# Nanobody designs against ribosomal protein bS20

Target, small ribosomal subunit protein bS20 from Bacillota: MANKKSAEKRVSVSMKKRLVNSAKKSSTRKQLRDARLAIENDSPDKKQLIMEAMKAVDKAASDGIIHRNKAARHKSKLSVHLK

Starting nanobody (VHH): DVQLVESGGGVVQPGGSLRLSCVASGYTFNFFDEGWYRQAPGKEREKVAHISRRGITDYADSAKGRFTISRDESKNTVYLQMNSLRPEDTAAYYCRAVVRRSGATYWGQGTLVTVSS

Backbone model:
């Protein structure tokens, strides 16, 4: 049996990784929500928020937080509103 | 609940100026968007000016160069400075705010602006 300190360290590292991934998901969802609100309300910063949301989903896919297919779908829906 | 209260409307001669104020209360502030709209008798309500939470502004063509939207976060107030007023600017002016968290839209009661010679 691994000693108690070794097991506790592995559990602590695993929990920290889950918290970081949850925070990354939350940040991505907030940026997607802001872009959606900007589209719905024809906000003055709509283009900027859409571009930021597209970058966020790409980063989330690169980090393994979401699947690449999901990131592509989000980007497709958002890019319609850039023109 | 959010409450928006407009003030600063009145009667002014063509070429004159007015500054409208919109004070927000009842919510500790994370508006996504704020703006001014107006409605003349018999017409639909139309956008005049928007300001985003990041301070980016946008104006209707009829307002560009004459009207300025600004905000004072310390007073929870959004302003519309209206210069070079024309009779066609006569309308009820309404403040609008979008709450970021919920996406809910709130409107003020309106303030009347009359531009006549």
């Amino acid at each position: 049996m691994a000693n108690k300190k070794s097991a506790e360290k592995r559990v602590s590292v695993s929990m920290k990784k889950r918290l970081v991934n949850s925070a990354k998901k939350s940040s991505t969802r907030k940026q997607l929500r802001d872009a959606r609100l900007a589209i719905e309300n024809d906000s003055p910063d709509k283009k900027q928020l859409i571009m930021e949301a597209m970058k966020a989903v790409d980063k989330a896919a690169s980090d393994g937080i979401i699947h690449r297919n999901k990131a592509a779908r989000h980007k497709s829906k958002l890019s319609v509103h850039l023109k | 609940d959010v409450q928006l209260v407009e003030s600063g409307g009145g009667v002014v001669q063509p070429g004159g100026s007015l500054r409208l104020s919109c004070v927000a209360s009842g919510y500790t502030f994370n508006f996504f968007d704020e703006g001014w709209y107006r409605q003349a008798p018999g017409k639909e309500r139309e956008k005049v000016a928007h300001i985003s939470r990041r301070g980016i502004t946008d104006y209707a063509d009829s307002a560009k160069g004459r009207f300025t939207i600004s905000r004072d976060e310390s007073k929870n107030t959004v302003y519309l400075q209206m210069n070079s007023l024309r009779p066609e600017d006569t309308a009820a002016y309404y403040c609008r705010a979008v709450v970021r968290r919920s996406g809910a839209t709130y409107w003020g009661q309106g303030t009347l602006v009359t531009v006549s010679s």

The target site comprised helical Arg33, Asp34, Leu37, Ala38, Asn41, Leu49 and Glu52, plus a loop of Asp42, Ser43, Pro44 and Asp45. Numbering is sequential along each chain, rather than an antibody scheme. All replacements were in the binder, each made on the reference, the best design so far. None of these nanobodies was made or assayed; structures and outcomes alike were computed.

## 1. p.Asp58Leu and p.Gly103Tyr

CDR2 Asp58 rested against target Pro44, and CDR3 Gly103 grazed target Leu37. In a word, the prediction was worse, and by far. No reliable binding arrangement emerged, so neither replacement could be singled out.

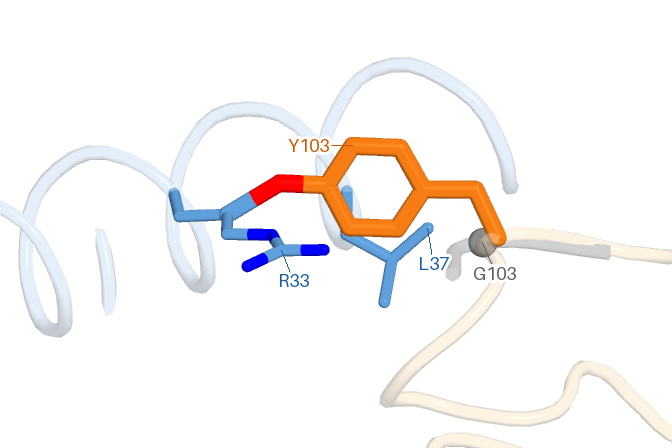
Binder p.Gly103Tyr near target Arg33 and Leu37, with the old side chain gray, the new orange and target residues blue. Here and below, any dashes link polar atoms that lie close in one sampled model; the text counts only contacts that most of the models share.

## 2. p.Arg96Tyr and p.Gly103Phe

In CDR3, Arg96 hydrogen-bonded to target Asn41, while Gly103 brushed target Leu37. Predicted binding fell sharply. The model could not place the nanobody reliably; losing arginine's bond or crowding the glycine position might have contributed.

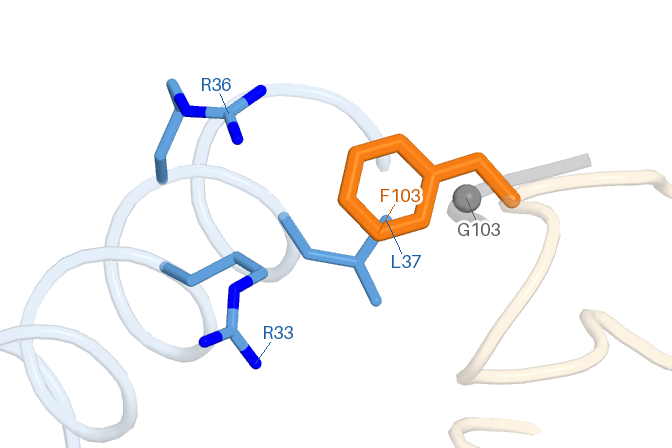
Binder p.Gly103Phe near target Arg33, Arg36 and Leu37.

## 3. p.Phe32Leu and p.Ser52Ile

CDR1 Phe32 lay against target Asp34, Leu37, Ala38 and Leu49. CDR2 Ser52 touched target Pro44 and hydrogen-bonded to Asp45. Introducing the pair brought a steep predicted decline. The docking became uncertain, perhaps because an aromatic ring and a bonding hydroxyl disappeared together.

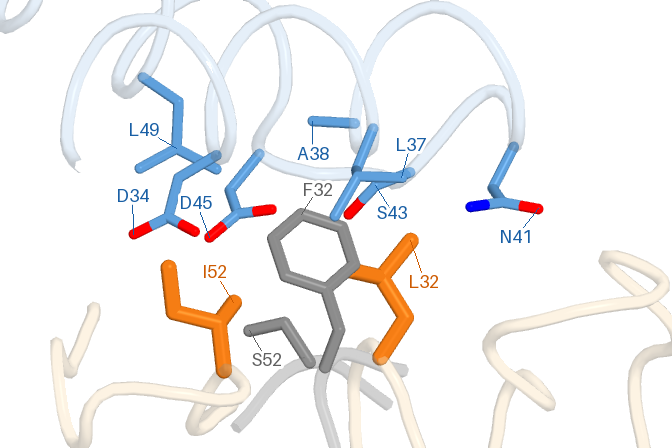
Binder p.Phe32Leu and p.Ser52Ile near target Leu37, Asp45 and Leu49.

## 4. p.Phe32Tyr and p.Asp33Thr

Phe32 covered the target's Leu37–Leu49 patch, and its CDR1 neighbor Asp33 touched target Ser43. The modelled interface was far worse than the reference's. Tyr32 hydrogen-bonded to the target backbone at Asp34 and Ala38, Thr33 only skimmed the surface, and binder Arg101 gained a backbone hydrogen bond with target Arg33. Burying tyrosine's hydroxyl may have cost more than the new bonds returned.

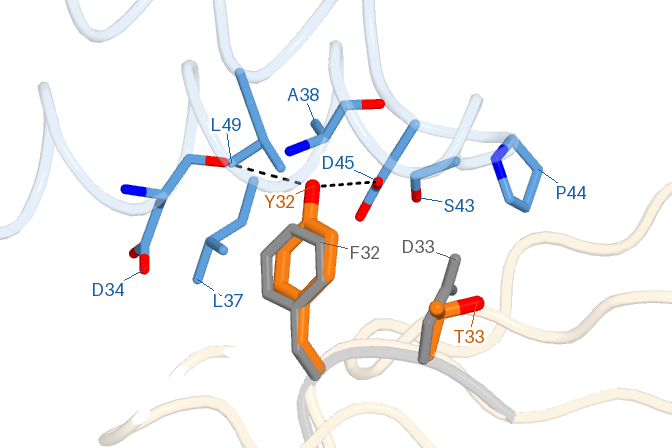
Binder p.Phe32Tyr and p.Asp33Thr near target Asp34, Ala38 and Ser43.

## 5. p.His50Trp and p.Val98Tyr

CDR2 His50 leaned on target Pro44, and CDR3 Val98 on target Asn41. The predicted verdict was much worse. No dependable complex formed, possibly because one or both larger rings lacked room.

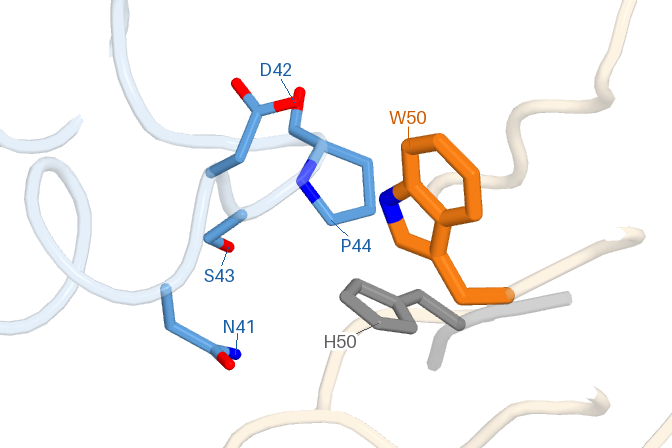
Binder p.His50Trp near target Asn41, Asp42 and Pro44.

## 6. p.Asp33Asn and p.Arg96Ala

Binder Asp33 touched target Ser43, and Arg96 bonded to target Asn41. Computed binding decreased heavily, leaving the orientation unresolved. Alanine could not supply arginine's hydrogen bond, a plausible cause shared with design 2.

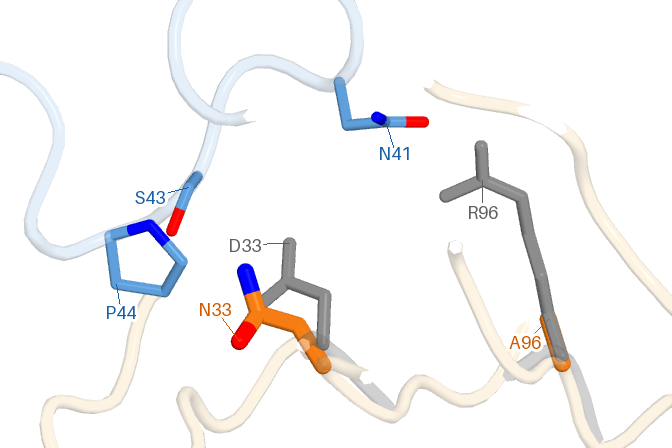
Binder p.Asp33Asn and p.Arg96Ala, overlaid on the reference pose, near target Asn41 and Ser43.

## 7. p.Ile51Leu and p.Ser52Thr

CDR2 Ile51 grazed target Pro44, while Ser52 bonded to target Asp45. These replacements produced essentially no predicted shift, and the reference stayed. Leu51 made no lasting contact, Thr52 touched target Pro44 and Asp45 without the bond, and His50 reached target Ser43. Serine's bond appeared dispensable here.

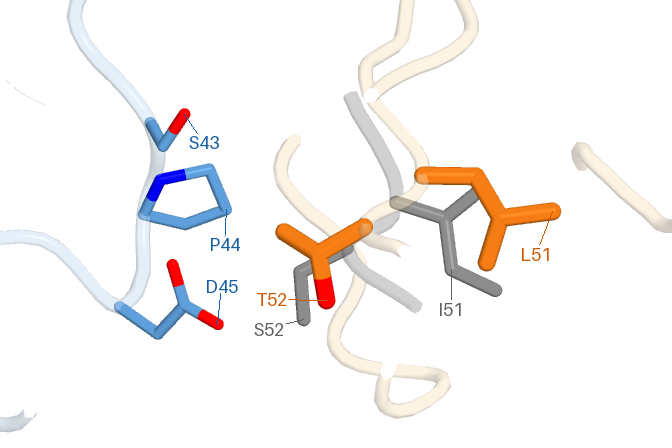
Binder p.Ile51Leu and p.Ser52Thr near target Ser43, Pro44 and Asp45.

## 8. p.Phe32Leu and p.Ser52Ala

Phe32 spanned the target's two helices, and Ser52 bonded to target Asp45. The predicted interface was worse than the reference's. Leu32 kept target Leu37 and Ala38 but lost Asp34 and Leu49; Ala52 touched the loop without bonding. Design 3 differed only at position 52 and fared worse still, suggesting that isoleucine was too bulky there.

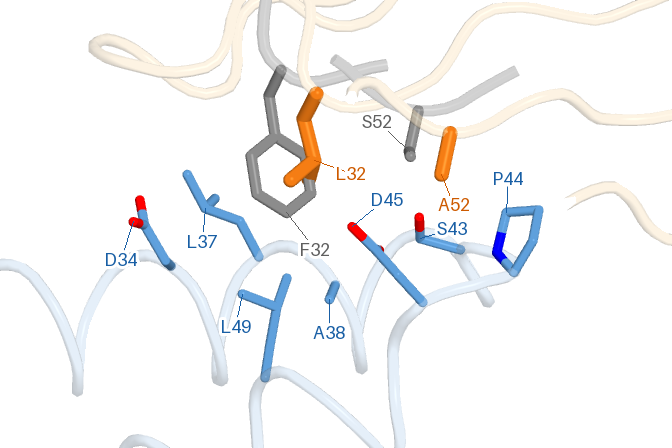
Binder p.Phe32Leu and p.Ser52Ala near target Leu37, Asp45 and Leu49.

## 9. p.Phe32Ala and p.Ser52Asp

Phe32 supplied packing around target Leu37, and Ser52 a hydroxyl for target Asp45. The prediction came out far worse, with no trustworthy placement. Alanine probably left the hydrophobic patch uncovered, while aspartate may have repelled target Asp45.

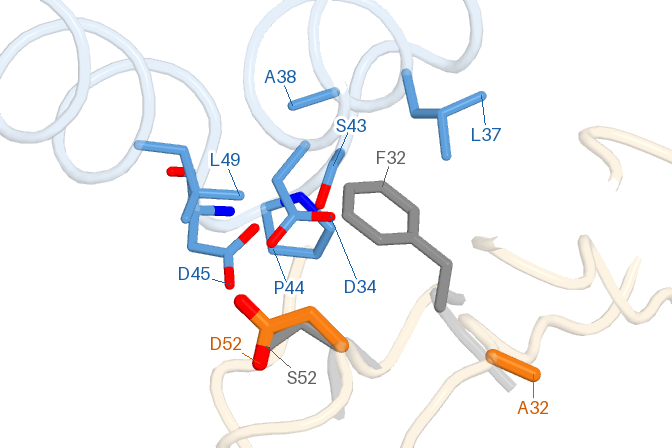
Binder p.Phe32Ala and p.Ser52Asp, overlaid on the reference pose, near target Leu37, Asp45 and Leu49.

## 10. p.Arg53Tyr and p.Ile56Val

In CDR2, Arg53 had no consistent target partner, and Ile56 lay against target Pro44 and Asp45. Predicted binding increased, and this design became the reference.

Tyr53 reached target Leu49, and Val56 preserved isoleucine's contacts. Binder Asp33 gained a hydrogen bond to target Ser43, while Arg54 added a salt bridge to target Asp45 and contact with Leu49. The ring may have extended hydrophobic coverage, although its contribution was not separated from valine's.

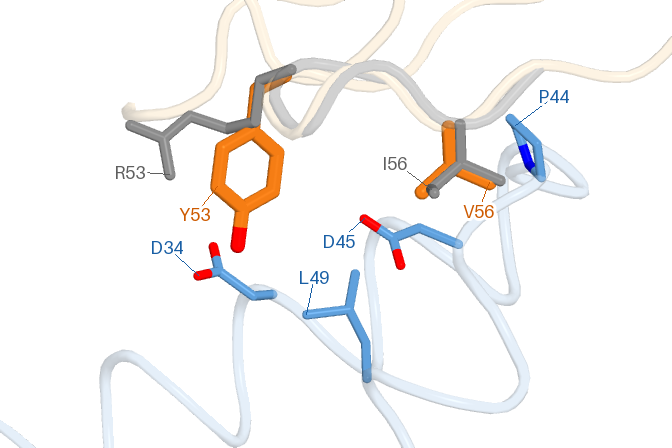
Binder p.Arg53Tyr and p.Ile56Val near target Pro44, Asp45 and Leu49.

## 11. p.Phe32Met and p.Arg54Tyr

Phe32 covered the hydrophobic patch; CDR2 Arg54 formed salt bridges with target Asp45 and Glu52 and touched Leu49. Introducing both caused a large predicted decline and left the docking uncertain. Flexible methionine may have fitted poorly, and tyrosine offered no positive charge.

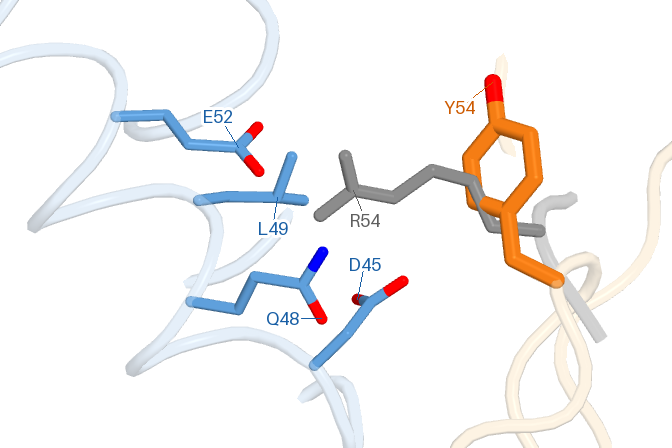
Binder p.Arg54Tyr near target Asp45, Leu49 and Glu52.

## 12. p.Ser52Asn and p.Asp58Tyr

Ser52 bonded to target Asp45, and Asp58 touched target Pro44. The computed interface fell below the reference's. Both interactions survived, Phe32 reached target Ser43, and Tyr53 reached target Asp34, but binder Asp33 lost its bond and packing with target Ser43. The larger side chains may have shifted the fit along the loop.

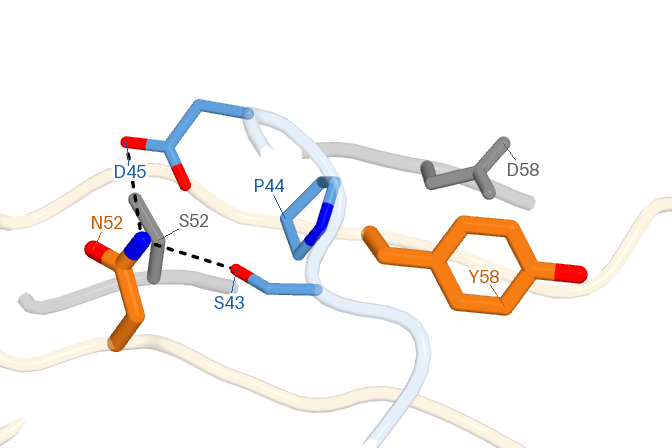
Binder p.Ser52Asn and p.Asp58Tyr near target Ser43, Pro44 and Asp45.

## 13. p.Tyr53Ala and p.Arg54Tyr

Both old residues touched target Leu49, and Arg54 also paired with target Asp45 and Glu52. In short, the prediction was far worse. Ala53 lost contact, Tyr54 hydrogen-bonded to target Asp34 instead, and binder Asp33 detached from target Ser43. One neutral bond apparently could not offset the lost salt bridges and packing.

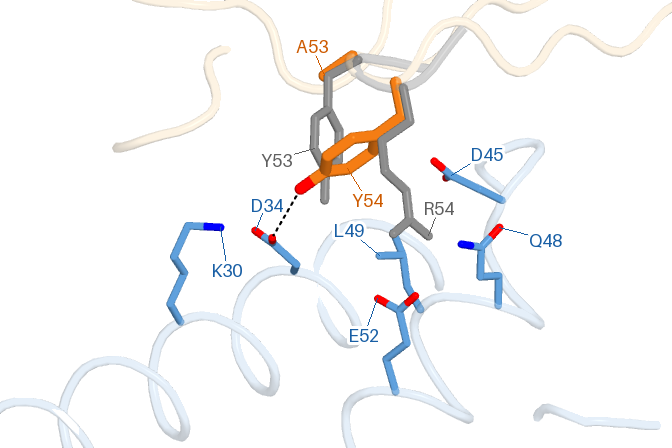
Binder p.Tyr53Ala and p.Arg54Tyr near target Asp34, Leu49 and Glu52.

## 14. p.Ser52Thr and p.Arg54Glu

Ser52 and Arg54 both engaged target Asp45, with Arg54 also bridging to target Glu52. Modelled binding dropped severely, and no credible arrangement emerged. Threonine had been tolerated in design 7, making repulsion between glutamate and the target's acids the likelier cause.

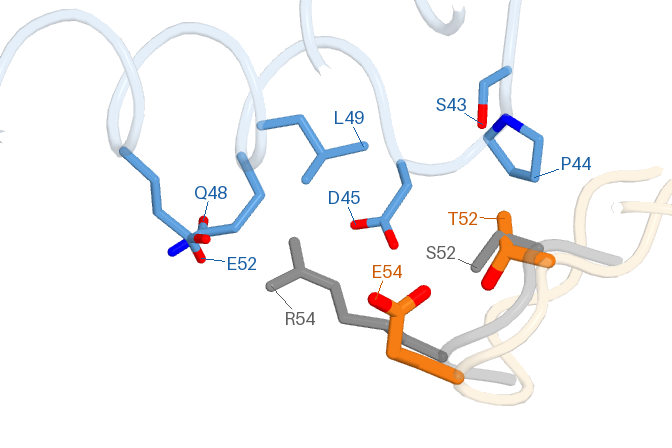
Binder p.Ser52Thr and p.Arg54Glu, overlaid on the reference pose, near target Asp45 and Glu52.

## 15. p.Ser52Ala and p.Arg54Leu

Ser52 offered target Asp45 a hydroxyl, and Arg54 offered target Asp45 and Glu52 a positive charge. The pair brought a steep predicted decline, with no reliable orientation. Two nonpolar side chains probably left those carboxylates without partners.

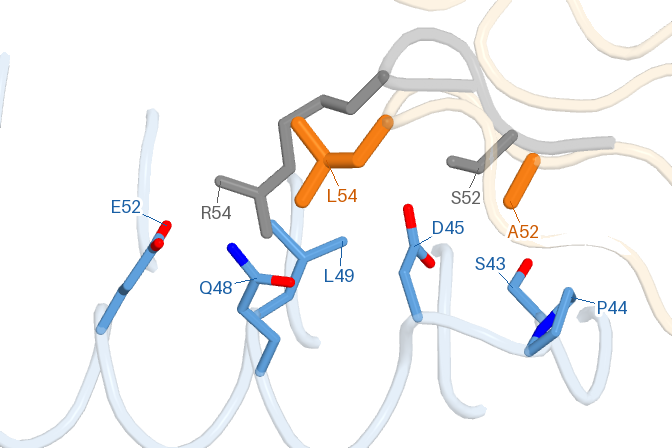
Binder p.Ser52Ala and p.Arg54Leu near target Asp45, Leu49 and Glu52.

## 16. p.His50Val and p.Gly103Leu

His50 rested on target Pro44, while Gly103 scarcely reached target Leu37. The predicted interface was poorer than the reference's. Val50 kept the proline contact, and Leu103 met target Leu37 and Glu40. These contacts did not explain the decline, though losing glycine may have strained CDR3.

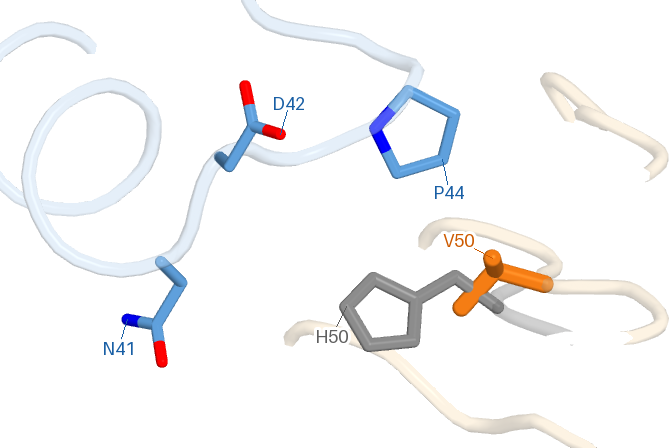
Binder p.His50Val near target Asn41, Asp42 and Pro44.

## 17. p.Asp33Leu and p.Glu34Gln

In CDR1, Asp33 touched and hydrogen-bonded to target Ser43, whereas Glu34 had no steady partner. In a word, the prediction was better, and this design became the reference.

Leu33 settled against target Asn41 and Ser43, while Gln34 stayed out of contact. Ser52 lost its packing on target Asp45, and Arg54 lost target Asp45 and Leu49. Removing two negative charges near an acidic site, together with leucine's packing, may have outweighed those losses. Charge alone did not guarantee a gain, as designs 4 and 6 had also neutralized position 33.

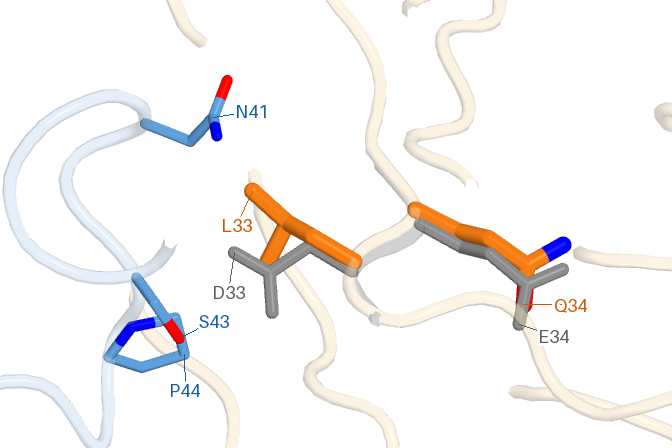
Binder p.Asp33Leu and p.Glu34Gln near target Asn41, Ser43 and Pro44.

## 18. p.Phe32Trp and p.Gly103Tyr

Phe32 contacted target Asp34, Leu37, Ala38 and Leu49, and Gly103 brushed Leu37. Predicted binding decreased. Trp32 traded target Asp34 and Leu49 for Asn41 and Ser43. Tyr103 met target Arg33 and Leu37 and hydrogen-bonded to Asp34. However, Arg100 lost its salt bridge to target Asp34, and Val98 left target Asn41, suggesting that the added bulk displaced CDR3.

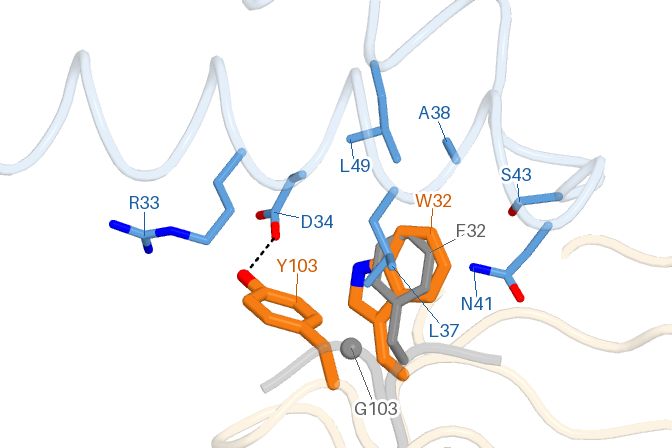
Binder p.Phe32Trp and p.Gly103Tyr near target Asp34, Leu37 and Asn41.

## What the predictions favored

Design 17 was best overall, carrying p.Asp33Leu, p.Glu34Gln, p.Arg53Tyr and p.Ile56Val. Its predicted binding was far better than the start's, with a confidently modelled interface.

Final sequence: DVQLVESGGGVVQPGGSLRLSCVASGYTFNFFLQGWYRQAPGKEREKVAHISYRGVTDYADSAKGRFTISRDESKNTVYLQMNSLRPEDTAAYYCRAVVRRSGATYWGQGTLVTVSS

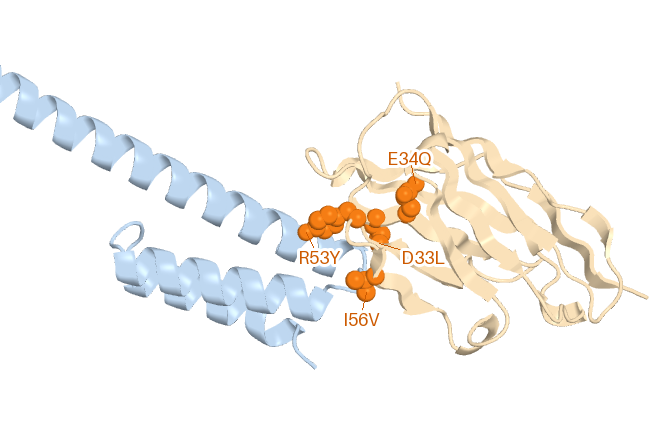
The final complex, with the target pale blue, the binder pale orange and side chains differing from the start as orange spheres.

The predictions favored hydrophobic packing flanked by positive charges. Binder Phe32 covered target Leu37, Ala38 and Leu49, with aromatic Tyr53 also on Leu49. Along the target's Asn41–Asp45 stretch, the favored binder residues were nonpolar Leu33, Val56 and Val98, small Ser52 (or possibly threonine), and His50 and Asp58 against the proline. Neutral Gln34 sat behind them. Binder Arg54, Arg96 and Arg100 partnered target Glu52, Asn41 and Asp34, respectively.

Every design that replaced binder Phe32, His50, Arg54, Asp58, Arg96 or Gly103 was predicted to bind less well, though paired replacements left individual blame uncertain. The predictions thus favored preserving the phenylalanine and the contacting arginines, while avoiding bulk at binder positions 52 and 103 and new negative charge facing target Asp45 and Glu52.